User: The target is a DUF1456 family protein from Dyella.

Target sequence: MNYRQPPLNRAVNPMKMNWLWRLTCEVGYVGVDDVLSALNEAGIRVSRERALGWFKSEGEDGYFPLTIAELEQNLRALQSVRSGSLHATLSGIAGK

Starting antibody Fv, numbered sequentially along each chain: VH: EVQLVQSGAEVKKPGESLRISCKGSGYTFTSHMIEWVRQMPGKGLEWMGDIDPSDSRINYSPSFQGHVTISADKSISTAYLQWSSLKASDTAMYYCARANPKLPYAIDYWGQGTLVTVSS VL: DIVMTQTPLSLPVTPGEPASISCKSSQSPEELGGFPIRVTWYLQKPGQSPQLLIYWTSERLSGVPDRFSGSGSGTDFTLKISRVEAEDVGVYYCQNSTLYPLTFGQGTKLEIK

Expert: All structures and binding outcomes here are computed predictions, not measurements.

User: Light-chain Glu31, in CDR-L1, has no lasting contact with the target. Suppose someone swaps in E31D. Is that a predicted upgrade for binding?

Expert: No, more of a wash. The shorter aspartate keeps the negative charge and also stays clear of the target, so the interface probably sees little change. The starting design remains the best design so far.

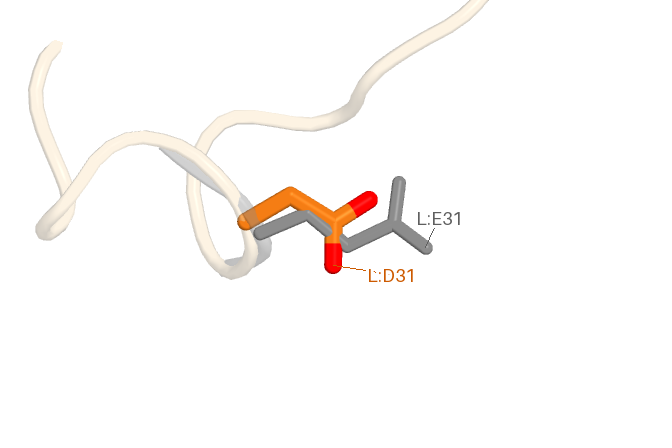
Light-chain E31D, with the old side chain gray and the new one orange; target residues, blue in close-ups, are too distant to appear here. These views use one predicted model apiece and draw its polar contacts as dashes; the text goes by what most predictions agree on, which may be fewer bonds.

User: Heavy-chain Tyr105, in CDR-H3, lies against target Arg45, Val46, Ser47 and Arg50 and hydrogen-bonds to the Ser47 backbone. Does Y105G make the binder stick better?

Expert: Yes, it improves predicted binding, and the edit is carried forward. Glycine has no stable target contact of its own, but heavy-chain Ser31 now meets target Glu49, and heavy-chain Pro101 settles against target Arg50. Heavy-chain Glu35 loses its packing against target Arg45 while keeping their salt bridge. The bulky tyrosine may have been preventing the neighbouring residues from seating well.

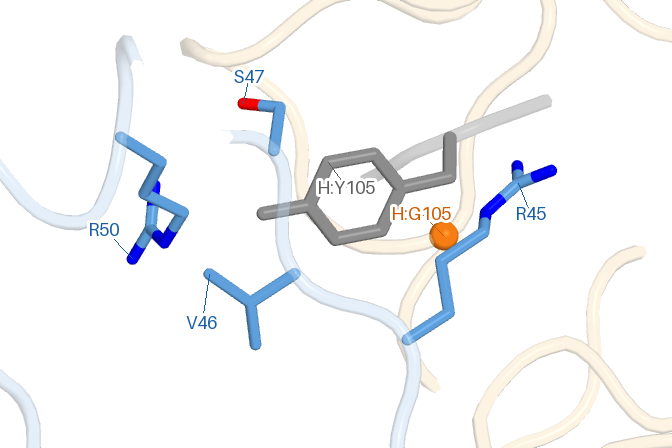
Heavy-chain Y105G with target Arg45, Val46, Ser47 and Arg50.

User: Next to it, heavy-chain Pro104 rests on target Arg50. Determine whether predicted binding rises after P104E.

Expert: No, it falls. The glutamate forms a salt bridge with target Arg50, and the backbone of heavy-chain Gly105 gains a hydrogen bond to target Arg45. However, the new negative charge also lies near target Glu70, and that repulsion plausibly outweighs the gains. The edit is dropped.

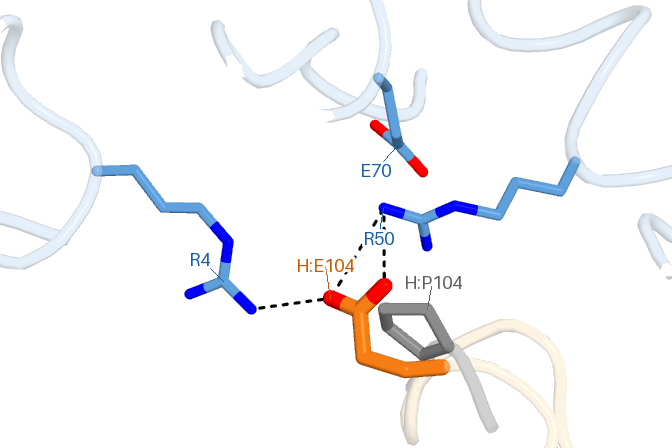
Heavy-chain P104E with target Arg4, Arg50 and Glu70.

User: Light-chain Tyr100, in CDR-L3, covers target Gly43, Ile44 and Arg45, with a backbone-to-backbone hydrogen bond to Gly43. Does Y100H push the modelled affinity up or down?

Expert: Down, by a wide margin. Histidine keeps that bond, adds a side-chain hydrogen bond to the target Gly43 backbone and still touches Gly43 and Arg45, but it loses Ile44. A smaller, more polar ring probably covers this hydrophobic spot poorly. Tyrosine stays.

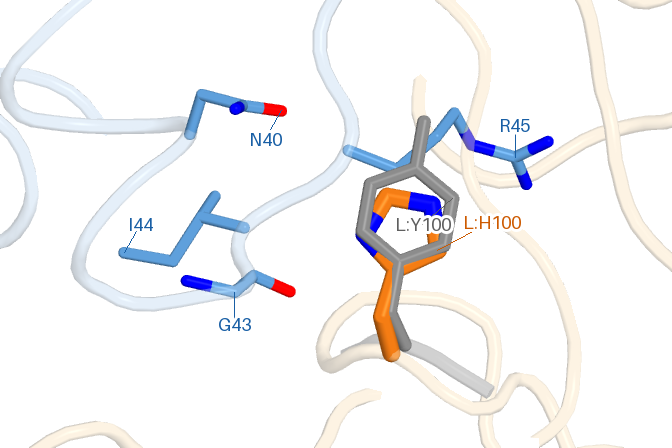
Light-chain Y100H with target Asn40, Gly43, Ile44 and Arg45.

User: Take the same light-chain tyrosine, lying over target Gly43 to Arg45. Would the Y100F variant outcompete the best design so far?

Expert: No, it is predicted to lose, so tyrosine stays again. Phenylalanine preserves the backbone hydrogen bond and the packing, including that against target Ile44, which may be why it suffers less than histidine. The hydroxyl seems to matter, though the contacts do not show why.

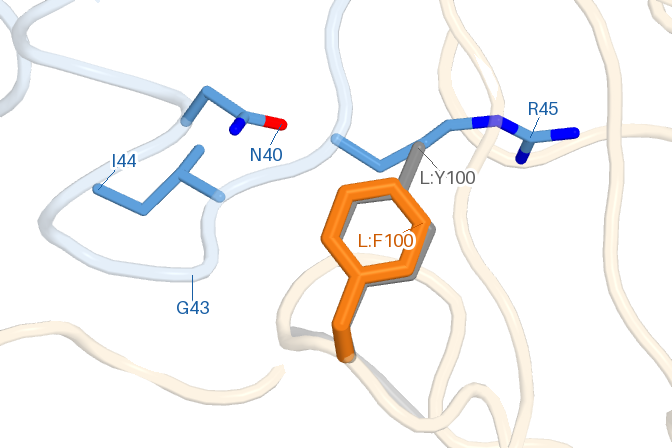
Light-chain Y100F with target Asn40, Gly43, Ile44 and Arg45.

User: Light-chain Phe35, in CDR-L1, nestles among target Ala42, Ile44, Gln73 and Arg76. Does F35Y make this a better binder?

Expert: No, it is predicted to be much the same. Tyrosine keeps those contacts and adds a hydrogen bond to the backbone of target Ala77. A hydroxyl must give up bonds with water to make such a bond, which could leave little net gain. Phenylalanine is retained.

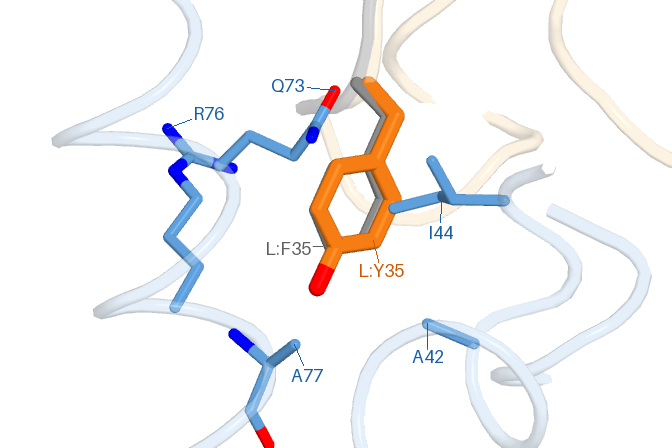
Light-chain F35Y with target Ala42, Ile44, Gln73, Arg76 and Ala77.

User: Heavy-chain Arg57, in CDR-H2, hydrogen-bonds to the backbone of target Val46. Suppose someone swaps in R57S. Would that be an upgrade?

Expert: No, a predicted downgrade. Serine makes no persistent contact with the target, most likely because it is too short to reach the loop backbone as arginine does. Arginine stays.

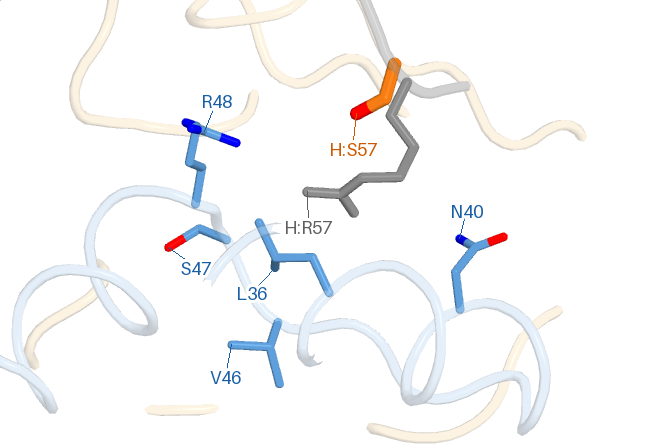
Heavy-chain R57S with target Leu36, Asn40, Val46, Ser47 and Arg48.

User: Heavy-chain Glu35, in CDR-H1, forms a salt bridge with target Arg45. Does E35F help the binder hold the target?

Expert: No, it makes computed binding worse. Phenylalanine leans against target Arg45, and the backbone of light-chain Ser97 gains a hydrogen bond to that arginine. But Arg45 loses its salt bridges to both heavy-chain Glu35 and heavy-chain Asp50. A neutral ring apparently cannot replace the acids around this positive charge, and the edit is dropped.

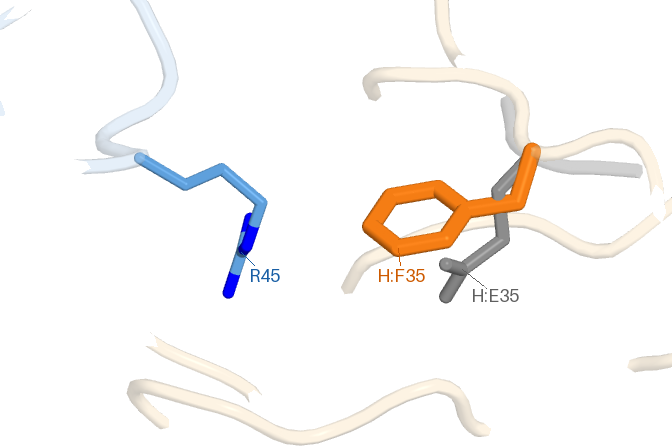
Heavy-chain E35F with target Arg45.

User: Light-chain Leu99, in CDR-L3, sits against target Ile44. Determine whether binding rises after L99Q.

Expert: No, it stays roughly flat in the predictions. Glutamine only grazes target Ala42, Gly43 and Ile44, which suggests that the leucine's hydrophobic contact contributes little. This step leaves the best design so far unchanged.

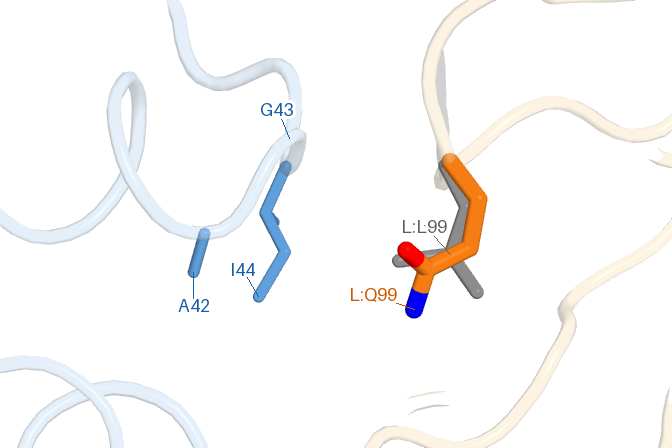
Light-chain L99Q with target Ala42, Gly43 and Ile44.

User: Return to heavy-chain Pro104 and its contact with target Arg50. Does P104Y push the expected affinity up or down?

Expert: Up. Tyrosine still lies against target Arg50 and extends to Thr67 and Glu70, while the backbone of heavy-chain Gly105 gains a hydrogen bond to target Arg45. That bond also appears with P104E, so the likelier advantage is a broad, neutral ring that spans oppositely charged residues without repelling either. The best design so far now carries heavy-chain P104Y/Y105G.

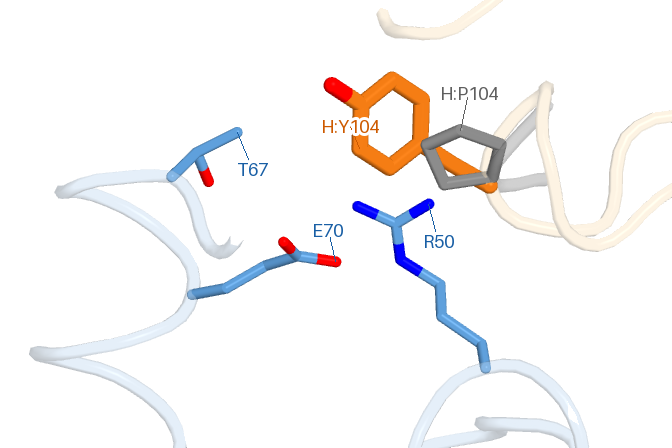
Heavy-chain P104Y with target Arg50, Thr67 and Glu70.

User: Light-chain Arg38, in CDR-L1, just brushes target Ala69. Would the R38T variant outcompete the best design so far?

Expert: No, the predictions suggest it would lose. Threonine has no regular contact with the target, but losing so faint a touch hardly explains the result. Arginine might help through longer-range electrostatics or by supporting the binder's loops, and it is kept.

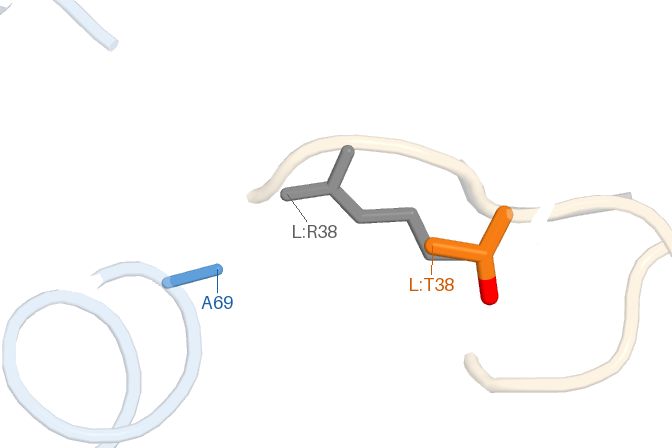
Light-chain R38T with target Ala69.

User: Heavy-chain Tyr104 now spans target Arg50, Thr67 and Glu70. Does Y104K make this a better binder?

Expert: No, it is predicted to be a far worse one. The variant cannot be placed reliably on the target, so its contacts are unknown. Losing the ring and bringing a positive charge near target Arg50 is a possible cause. Tyrosine stays.

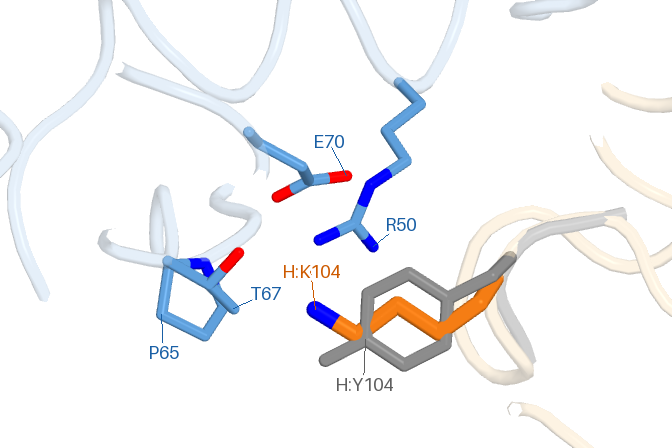
Heavy-chain Y104K laid onto the earlier design's pose, with target Arg50, Pro65, Thr67 and Glu70.

User: Heavy-chain Ala99, in CDR-H3, makes only glancing contact with target Arg45. Suppose someone swaps in A99P. Is that an upgrade for binding?

Expert: No, the prediction is closer to a draw. Proline fits more snugly against target Arg45, but heavy-chain Ser31 loses its contact with target Glu49. The gain and loss may cancel, and alanine remains.

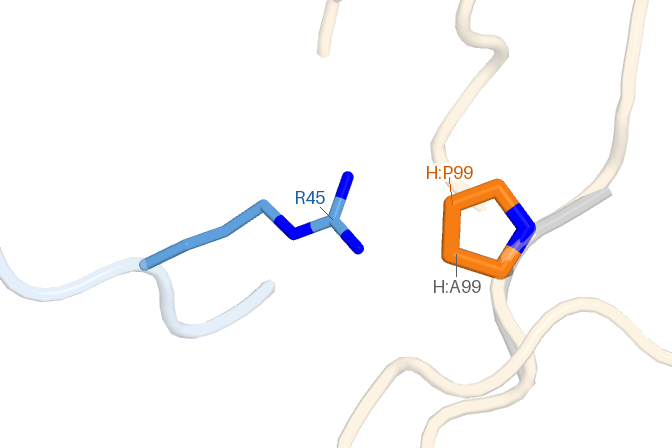
Heavy-chain A99P with target Arg45.

User: Light-chain Leu102, in CDR-L3, also borders target Arg45. Does L102V make the binder stick better?

Expert: No, modelled binding stays about where it was. Valine still reaches target Arg45, although heavy-chain Met33 no longer presses against that residue. The position seems to tolerate a smaller hydrophobic side chain without benefiting from it, and leucine is retained.

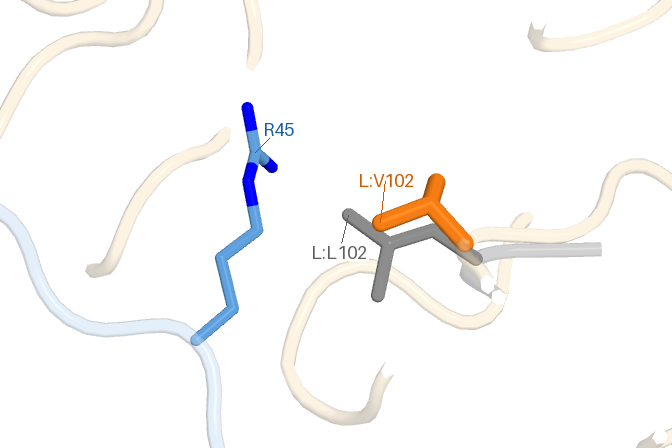
Light-chain L102V with target Arg45.

User: Consider heavy-chain Tyr104 again, lying across target Arg50, Thr67 and Glu70. Determine whether predicted binding rises after Y104R.

Expert: No, it falls steeply, and the binder shifts on the target. Arginine forms a salt bridge with target Glu70 but lies against the like-charged Arg50. This mirrors the glutamate case: either charge finds a partner here, along with a neighbour that probably repels it. The neutral tyrosine stays.

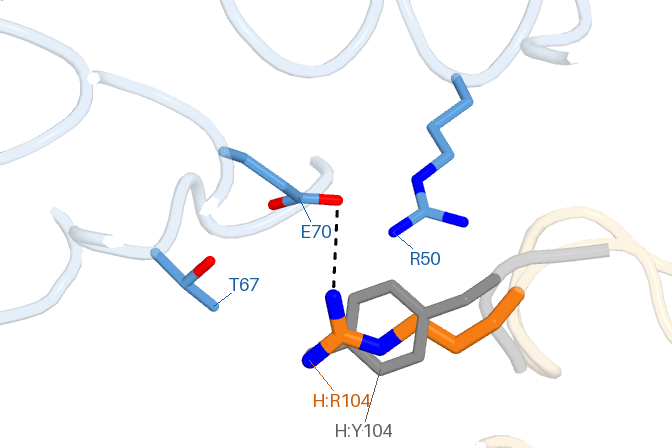
Heavy-chain Y104R with target Arg50, Thr67 and Glu70.

User: Heavy-chain Gly105 hydrogen-bonds through its backbone to target Arg45. Does G105D move the computed affinity up or down?

Expert: Up, and the edit is carried forward. Aspartate keeps that bond, tucks against target Ser47 and hydrogen-bonds to both its backbone and its side chain. A short hydrogen-bond acceptor seems to suit a space that glycine leaves unused and the original tyrosine may have crowded.

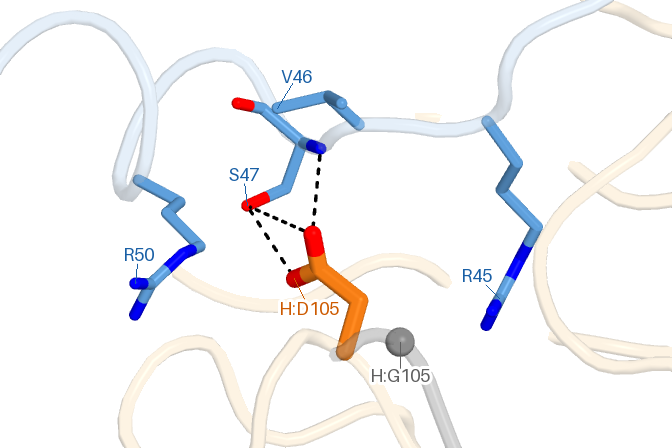
Heavy-chain G105D with target Arg45, Val46, Ser47 and Arg50.

User: Which design is best overall?

Expert: The one carrying heavy-chain P104Y/Y105D relative to the start, with the light chain unchanged. It is predicted to bind far better than the starting design, and its interface is modelled with confidence.

Its sequence is: VH: EVQLVQSGAEVKKPGESLRISCKGSGYTFTSHMIEWVRQMPGKGLEWMGDIDPSDSRINYSPSFQGHVTISADKSISTAYLQWSSLKASDTAMYYCARANPKLYDAIDYWGQGTLVTVSS VL: DIVMTQTPLSLPVTPGEPASISCKSSQSPEELGGFPIRVTWYLQKPGQSPQLLIYWTSERLSGVPDRFSGSGSGTDFTLKISRVEAEDVGVYYCQNSTLYPLTFGQGTKLEIK

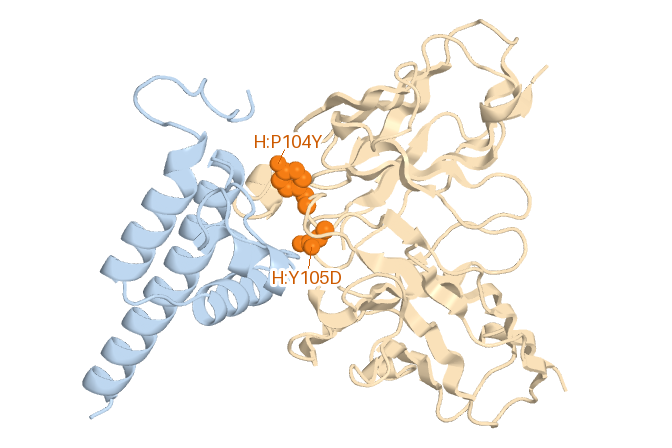
The whole final complex, with the target pale blue, the binder pale orange and the side chains of heavy-chain P104Y/Y105D as orange spheres.

User: What does this target want from a binder?

Expert: The predictions favor a binder that grips the target loop from Gly43 to Ser47, centred on Arg45. That arginine takes salt bridges from acidic heavy-chain Glu35 and Asp50, with hydrophobic heavy-chain Met33 and light-chain Leu102 alongside. The loop's backbone is held by the backbones of light-chain Thr98 and Tyr100 and by the long side chain of heavy-chain Arg57. Tyrosine is preferred at light-chain position 100, whereas phenylalanine and tyrosine serve about equally at light-chain position 35.

In CDR-H3, the predictions favor a neutral aromatic at heavy-chain position 104, spanning target Arg50, Thr67 and Glu70, and a short acceptor such as aspartate at heavy-chain position 105, facing target Ser47.

They argue against either charge at heavy-chain position 104, a bulky ring at heavy-chain position 105, trading heavy-chain Glu35 for a hydrophobic ring, and shortening heavy-chain Arg57 or light-chain Arg38. An added hydrogen bond or salt bridge does not by itself raise predicted binding, so weigh each against the neighbouring charges and the contacts it displaces.